User: What surface does the binder cover? The target is a DUF1311 domain-containing protein from Gluconacetobacter: MLSQRRKSSAFRAMFLLALLGGMASAHAQHMNAADAPCRAMTQNHPLVACLAAAEKQADLQRASTYRQITDAVTSQTRMELDRSERAWTAYRDAFCDTEYDSFAGGSGGPPARLACLEALTRHHIADLQTAFHWRVEKFGGTALSNTP

The starting antibody Fv is: VH: DVQLQESGPSLVKPSQTLSLTCSVTGDSIAKSAVSWIRKFPGNRLEYMGYVDDDGEVDYNPSLKSRISITRDTSKNQYYLDLNSVTTEDTATYYCANGRFRYWGQGTLVTVSA VL: DIVLTQSPATLSVTPGNSVSLSCRASQSIYGLAHWYQQKSHESPRLLIKYTKTLQSGIPSRFSGSGSGTDFTLSINSVETEDFGMYFCQQAVDEPKTFGGGTKLEIK

The predicted pose of the binder on its target:
């Protein structure tokens, strides 16, 4: 795989090509994906700050979504799901370390990692909802604990 | 895995150029950056700069007027030149990969008249 | 430059006890703190990346925590092999910088 170059020149060139309507729509780093947060940021420091906030928000939403699900399942299912969540967390961290490492210590690494963490977390939330939202609707806190 | 080793003189006179070599074995340098770090007496670490897999360099601004980092990809070697040294440049010099996962053993360079 | 201030400068501990080492950044480093160990006559050894991600081959008695500007390295049940210097590092903003270090020594 071609190693990703340093930071802002490559990042700006890719962003500019996309704005000119000619971006090859093959594959982009997470920070350049169409659904990536913070795409308006063109300077590295504001970009890192914006992506850090986005990653934190995604993780808070993951934790909230996960809690809603675990409140709606049996204790045995919770144990199995906790194991799955730990495995997913380890996968996410290792994968995003690899994207960071493609910048070989350059300043593009931090925003690339943060964007990766946000994206994989957002995708994981969708998977959790796809698998378990129906249970939250039927057995969630207000439904299960709501004695009329 | 990657192995790095520093080599060069252990004694340099003031006003001269300190020149060190980092020899890399293992994984190809085409996929890695190499950084130079020094440790002063008193245990302070200072990042000096790096050269990446495209040959681009980045230097600590405090050294930018005196430092040159280059490479020879045919030999898997990276070079540090620090010009106009003073006794304050006495330190143990390390090379490391750009992720600071693999470090050389370090070489002590003393700057003394 | 982002200044990383480590405290205490020296920490004396009897093996078996637990310790915590502090690193404070002069501005937010967004949870991207890294920790290194350096024993006498050895090169630095990466222990933890990204505040809490334990590196391969590092004993589980090491752990990291923190956010924003305040970070902690914890060692549960210190062993004799743990004595040496500990440095925190940031690579969020150039130039990359290290903390001044904490020396962990036997009491």
């Amino acid at each position: 795989m071609l190693s990703q170059r340093r930071k802002s020149s490559a990042f700006r060139a890719m962003f500019l090509l996309a704005l000119l309507g000619g971006m090859a729509s093959a594959h982009a780093q997470h920070m350049n994906a169409a659904d990536a947060p913070c795409r308006a940021m063109t300077q590295n420091h504001p970009l890192v700050a914006c992506l850090a906030a986005a990653e934190k928000q995604a993780d808070l939403q993951r934790a909230s979504t996960y809690r809603q699900i675990t409140d709606a399942v049996t204790s045995q299912t919770r144990m199995e799901l906790d194991r799955s969540e730990r495995a997913w967390t380890a996968y996410r961290d290792a994968f995003c370390d690899t994207e960071y490492d493609s910048f070989a210590g350059g300043s593009g690494g931090p925003p690339a990692r943060l964007a990766c963490l946000e994206a994989l977390t957002r995708h994981h939330i969708a998977d959790l909802q796809t698998a378990f939202h129906w249970r939250v609707e039927k057995f969630g806190g207000t439904a299960l604990s709501n004695t009329p | 895995d990657v192995q790095l080793q520093e080599s060069g003189p252990s004694l340099v006179k003031p006003s001269q150029t300190l020149s060190l070599t980092c020899s890399v074995t293992g994984d190809s340098i085409a996929k890695s950056a190499v950084s130079w770090i020094r440790k002063f007496p008193g245990n302070r670490l200072e990042y000096m700069g790096y050269v990446d897999d495209d040959g681009e360099v980045d230097y600590n601004p405090s050294l930018k007027s005196r430092i040159s980092i280059t490479r020879d990809t045919s030999k898997n070697q990276y070079y540090l030149d620090l010009n106009s040294v003073t006794t304050e440049d006495t330190a143990t010099y390390y090379c490391a990969n750009g992720r600071f996962r693999y470090w050389g053993q370090g070489t002590l360079v003393t700057v003394s008249a | 430059d982002i200044v990383l201030t480590q405290s205490p400068a020296t920490l004396s501990v009897t093996p078996g006890n637990s310790v915590s080492l502090s690193c404070r950044a002069s501005q937010s480093i967004y949870g991207l703190a890294h920790w290194y160990q350096q024993k006498s006559h050895e090169s630095p050894r990466l222990l933890i990346k990204y505040t809490k991600t334990l590196q391969s081959g590092i004993p589980s008695r090491f752990s990291g925590s923190g956010s924003g500007t305040d970070f902690t390295l914890s060692i549960n049940s210190v062993e004799t092999e743990d004595f040496g210097m500990y440095f925190c590092q940031q690579a969020v903003d150039e130039p990359k910088t290290f903390g001044g270090g904490t020396k962990l020594e036997i009491k």

Model: It covers a helical patch including V48, A49, A52, D97, D101, P110 and R113, plus a loop carrying G105 and G106. Those are target residues; H: and L: mark the binder's heavy and light chains, each numbered sequentially. All structures, and all verdicts on whether binding rises, falls or holds, are computed rather than measured.

User: H:R99, in CDR-H3, lies against D101 and forms a salt bridge with it. What does H:R99→N do?

Model: The mutant outperforms the start in silico and becomes the running best. Asparagine only grazes D101, A104 and G105, while H:R101 takes over the salt bridge. A shorter side chain may fit better beside the loop.

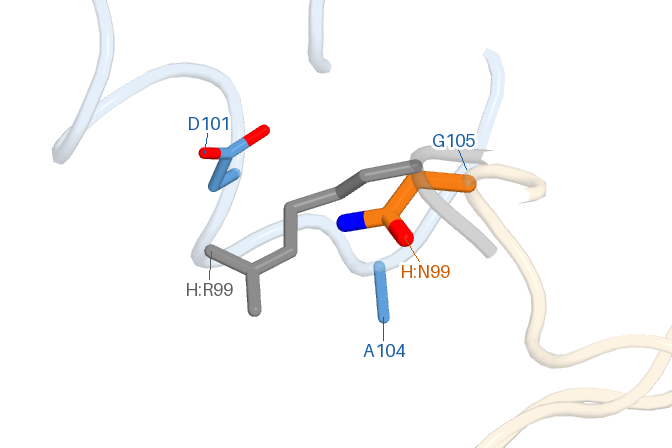
H:R99→N near D101, A104 and G105, with the old side chain gray, the new one orange and target residues blue. These views use one predicted model apiece and draw its polar contacts as dashes; only those that persist from model to model count as bonds in the text.

User: L:Y50, in CDR-L2, rests on D97, Y100 and R113. How about L:Y50→K?

Model: In silico, it underperforms the running best. Lysine keeps those neighbors and pairs with D101, as does L:K49, and L:H34 hydrogen-bonds to Y100, but the H:R101 bridge disappears. A flexible, charged chain probably replaces a flat ring poorly.

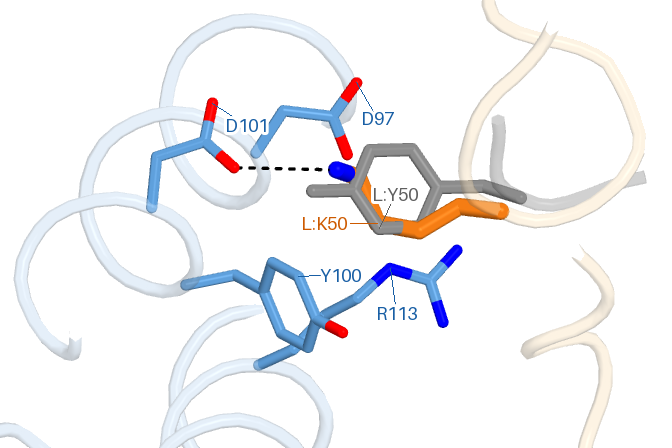
L:Y50→K with D97, Y100, D101 and R113.

User: And L:Y50→F, against the same three residues?

Model: This one outperforms in silico and is carried forward. Phenylalanine preserves the packing, and L:K49 gains salt bridges to D97 and D101. The site seems to suit a ring without a hydroxyl, a group that is costly to shield from water.

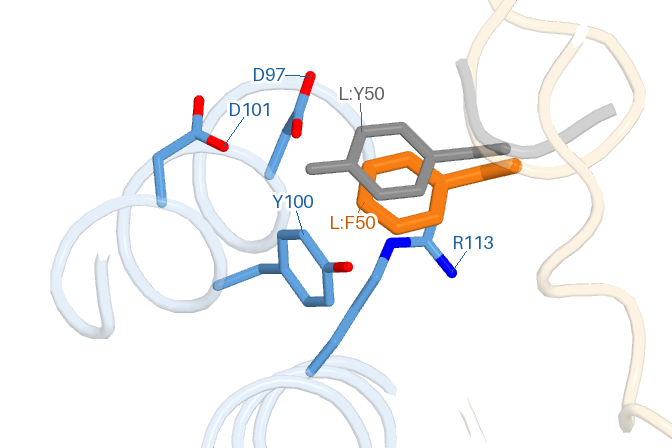
L:Y50→F among D97, Y100, D101 and R113.

User: L:V92, in CDR-L3, just brushes N44, V48 and P110. What comes of L:V92→Y?

Model: It underperforms in silico, so valine stays. Tyrosine settles against H45 and V48, and that added contact does not explain the loss.

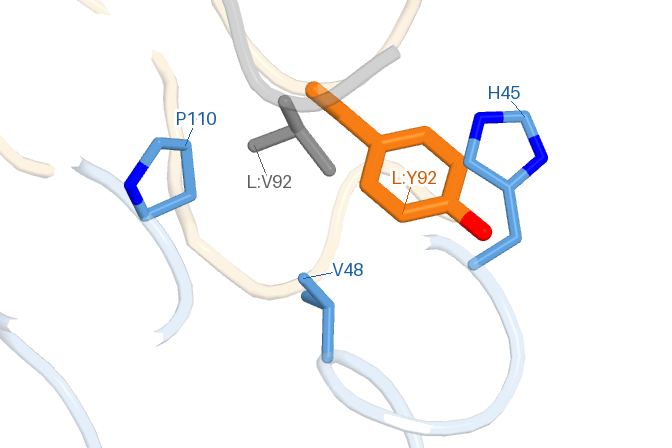
L:V92→Y with H45, V48 and P110.

User: L:L32, in CDR-L1, sits on P110, while L:D93 has no lasting target contact. What about L:L32→F + L:D93→L?

Model: Together they outperform the running best in silico, and both are kept. L:F32 spans Y100, P110, R113 and L114, and L:L93 meets H45. L:Y30 also gains a hydrogen bond to H45, and L:V92 closes onto P110. Broader nonpolar contact likely helps, though this mutant cannot divide the credit.

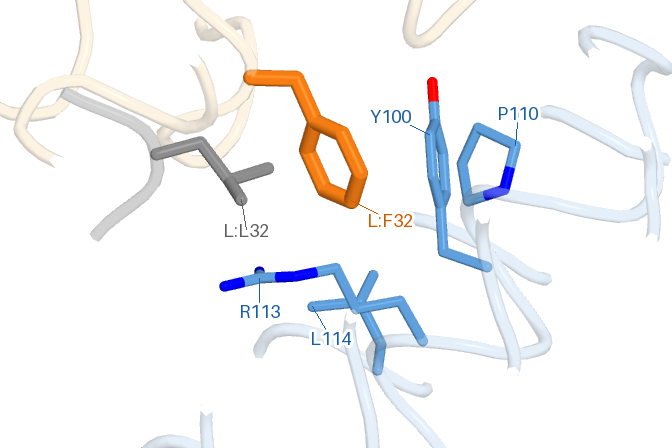
L:L32→F with Y100, P110, R113 and L114.

User: H:D52, in CDR-H2, forms a salt bridge with K7, and L:F32 covers that four-residue patch. How does H:D52→E + L:F32→E fare?

Model: The pair underperforms in silico and is dropped. H:E52 merely skims R6 and G106, while L:E32 trades the ring's packing for a salt bridge to R113. Uncovering the patch is a plausible cause, but either mutation could contribute.

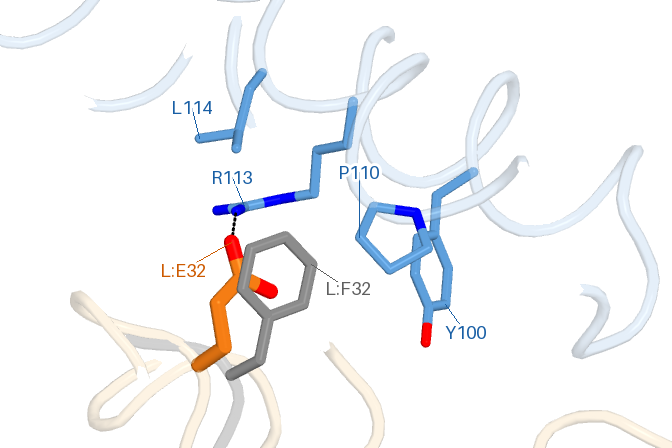
L:F32→E with Y100, P110, R113 and L114.

User: H:I29 makes no steady target contact, H:D52 pairs with K7, and L:A91 lightly touches Y100 and P110. What happens with H:I29→V + H:D52→N + L:A91→S?

Model: The mutant outperforms in silico, so all three join the running best. L:S91 hydrogen-bonds to Y100, and neither heavy-chain residue holds a target contact. Gone are the K7 bridge, the L:Y30 bond to H45 and the L:V92 packing on P110. The serine's bond may explain the gain, but its effect is not isolated.

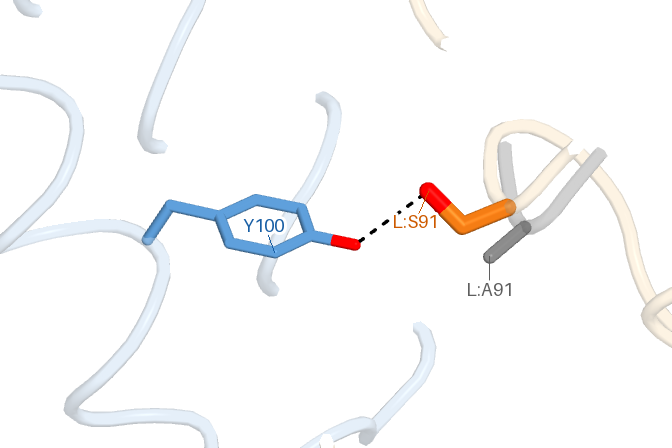
L:A91→S beside Y100.

User: With L:F32 on its patch and L:S91 bonded to Y100, what does L:F32→L + L:S91→Y give?

Model: It underperforms by a wide margin in silico. Leucine reaches only P110 and R113, and L:Y91 loses the hydrogen bond, scarcely touching Y100, G105 and P110. Both mutations loosen contact with Y100, which may account for the drop.

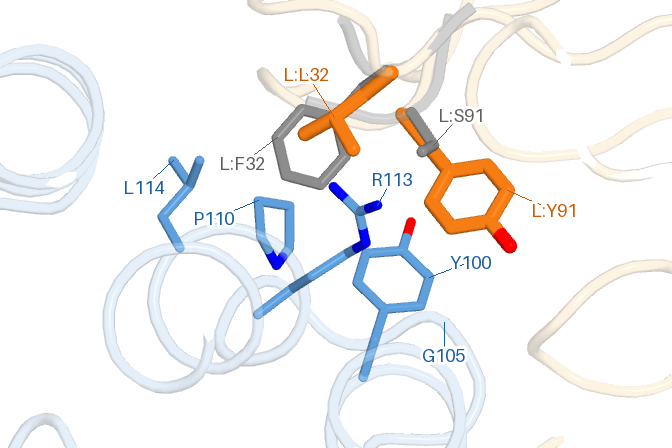
L:F32→L + L:S91→Y with Y100, G105, P110, R113 and L114.

User: H:G98 grazes A104 and G105, L:Q27 grazes H45, and L:F50 lies on D97, Y100 and R113. What about H:G98→F + L:Q27→Y + L:F50→Y?

Model: In silico, this combination greatly underperforms the running best. H:F98 presses on D101, A104 and G105, and H:A33 meets A104, but H:N99 loses a hydrogen bond it has been making to D101. L:Y27 makes no stable contact, and L:Y50 slips off Y100. Bulk beside the loop may disturb the fit, though the blame cannot be apportioned.

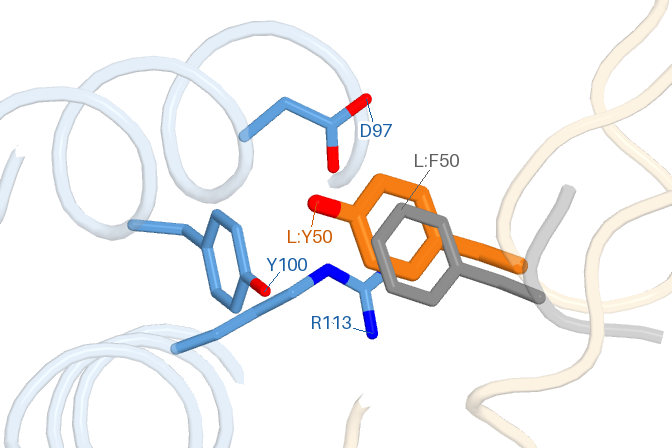
L:F50→Y with D97, Y100 and R113.

User: L:F32 contacts Y100, P110, R113 and L114. How does L:F32→W compare?

Model: Tryptophan underperforms phenylalanine in silico. It touches the same residues, and L:V92 and L:L93 gain packing on P110 and V48, respectively. However, L:S91 loses its bond to Y100 and L:K96 its packing on G105, suggesting that the larger ring displaces neighbors.

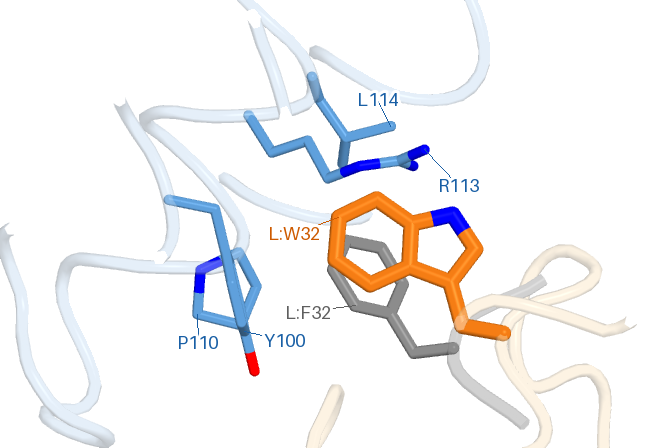
L:F32→W with Y100, P110, R113 and L114.

User: What does L:F50→Y do alone, where the ring covers D97, Y100 and R113?

Model: It underperforms in silico, so phenylalanine remains. Tyrosine retains the packing and even adds a hydrogen bond to D101. That bond may not repay the cost of taking the hydroxyl out of water.

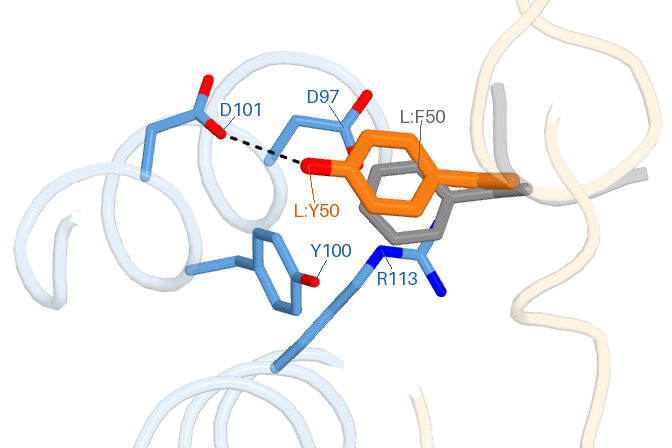
L:F50→Y with D97, Y100, D101 and R113.

User: H:A33 hardly touches A104, L:F32 covers its patch, and L:V92 skims N44, V48 and P110. What about H:A33→F + L:F32→E + L:V92→I?

Model: The mutant underperforms heavily in silico. H:F33 gains packing on A104, and L:I92 on V48 and P110, but L:E32 offers only a salt bridge to R113, and the L:S91 bond to Y100 vanishes. Glutamate is again a suspect, though again not tested alone.

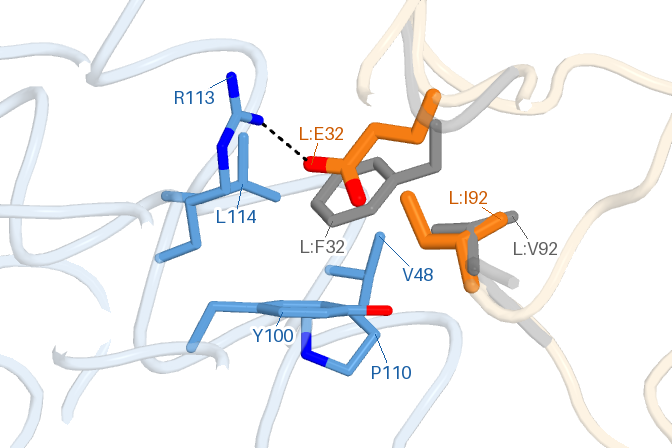
L:F32→E + L:V92→I with V48, Y100, P110, R113 and L114.

User: H:A30, in CDR-H1, has no persistent target contact. What does H:A30→S do?

Model: It roughly matches the running best in silico, and alanine stays. Serine makes no steady contact either, which probably explains the indifference.

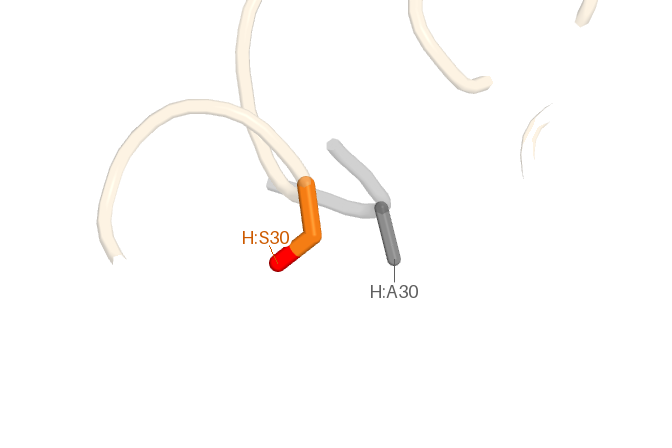
H:A30→S, with no target residue close enough to draw.

User: And L:F32→L alone, replacing the ring on Y100, P110, R113 and L114?

Model: Leucine underperforms in silico and is not kept. It holds only Y100 and P110, apparently lacking the ring's reach. The loss is smaller than with L:S91→Y alongside, suggesting that mutation adds a penalty of its own.

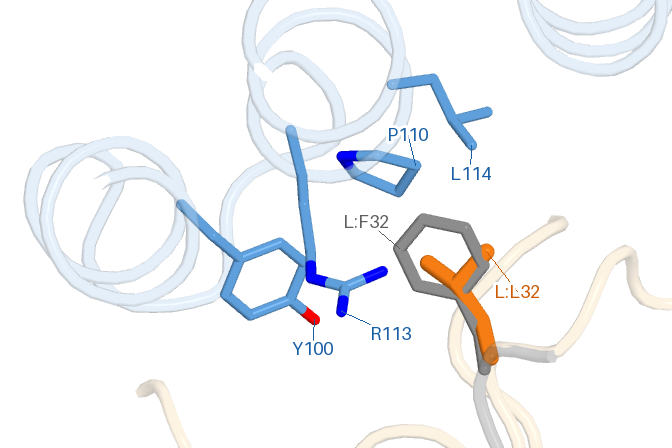
L:F32→L with Y100, P110, R113 and L114.

User: Which design is best overall?

Model: The one carrying H:I29→V + H:D52→N + H:R99→N + L:L32→F + L:Y50→F + L:A91→S + L:D93→L. It far outperforms the start in silico, with a confidently predicted interface: VH: DVQLQESGPSLVKPSQTLSLTCSVTGDSVAKSAVSWIRKFPGNRLEYMGYVNDDGEVDYNPSLKSRISITRDTSKNQYYLDLNSVTTEDTATYYCANGNFRYWGQGTLVTVSA VL: DIVLTQSPATLSVTPGNSVSLSCRASQSIYGFAHWYQQKSHESPRLLIKFTKTLQSGIPSRFSGSGSGTDFTLSINSVETEDFGMYFCQQSVLEPKTFGGGTKLEIK

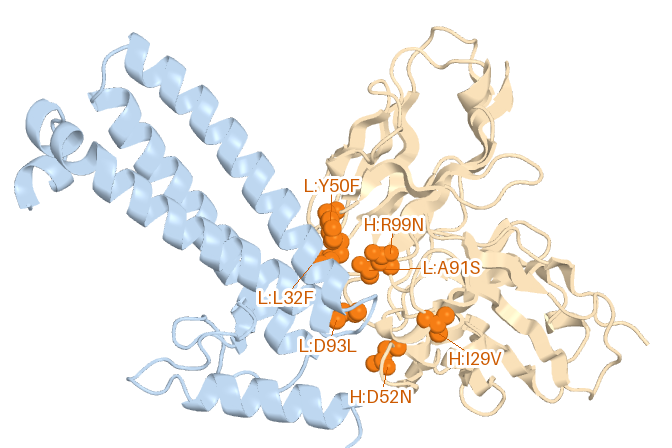
The final complex, with the target pale blue, the binder pale orange and side chains differing from the start as orange spheres.

User: What does this target want from a binder?

Model: The predictions favor two phenylalanines: L:F32 over Y100, P110, R113 and L114, and L:F50 over D97, Y100 and R113. They also favor compact polar partners, H:N99 for D101 and L:S91 for Y100, although the serine's benefit is not isolated.

Around these, L:K49 supplies a positive charge for D101, L:Y30 covers V48, A49 and A52, and L:L93 rests on H45. H:Y50 lies on G105 and G106, while L:K96 bonds to the G105 backbone. Among these supporting positions, only L:93 is varied.

The predictions argue against leucine or tryptophan at L:32, lysine or tyrosine at L:50, and tyrosine at L:92. Glutamate at L:32 and large rings at L:91, H:33 or H:98 look unfavorable too, though only in combinations. Here, an extra salt bridge or hydrogen bond does not appear worth giving up a well-fitted nonpolar ring.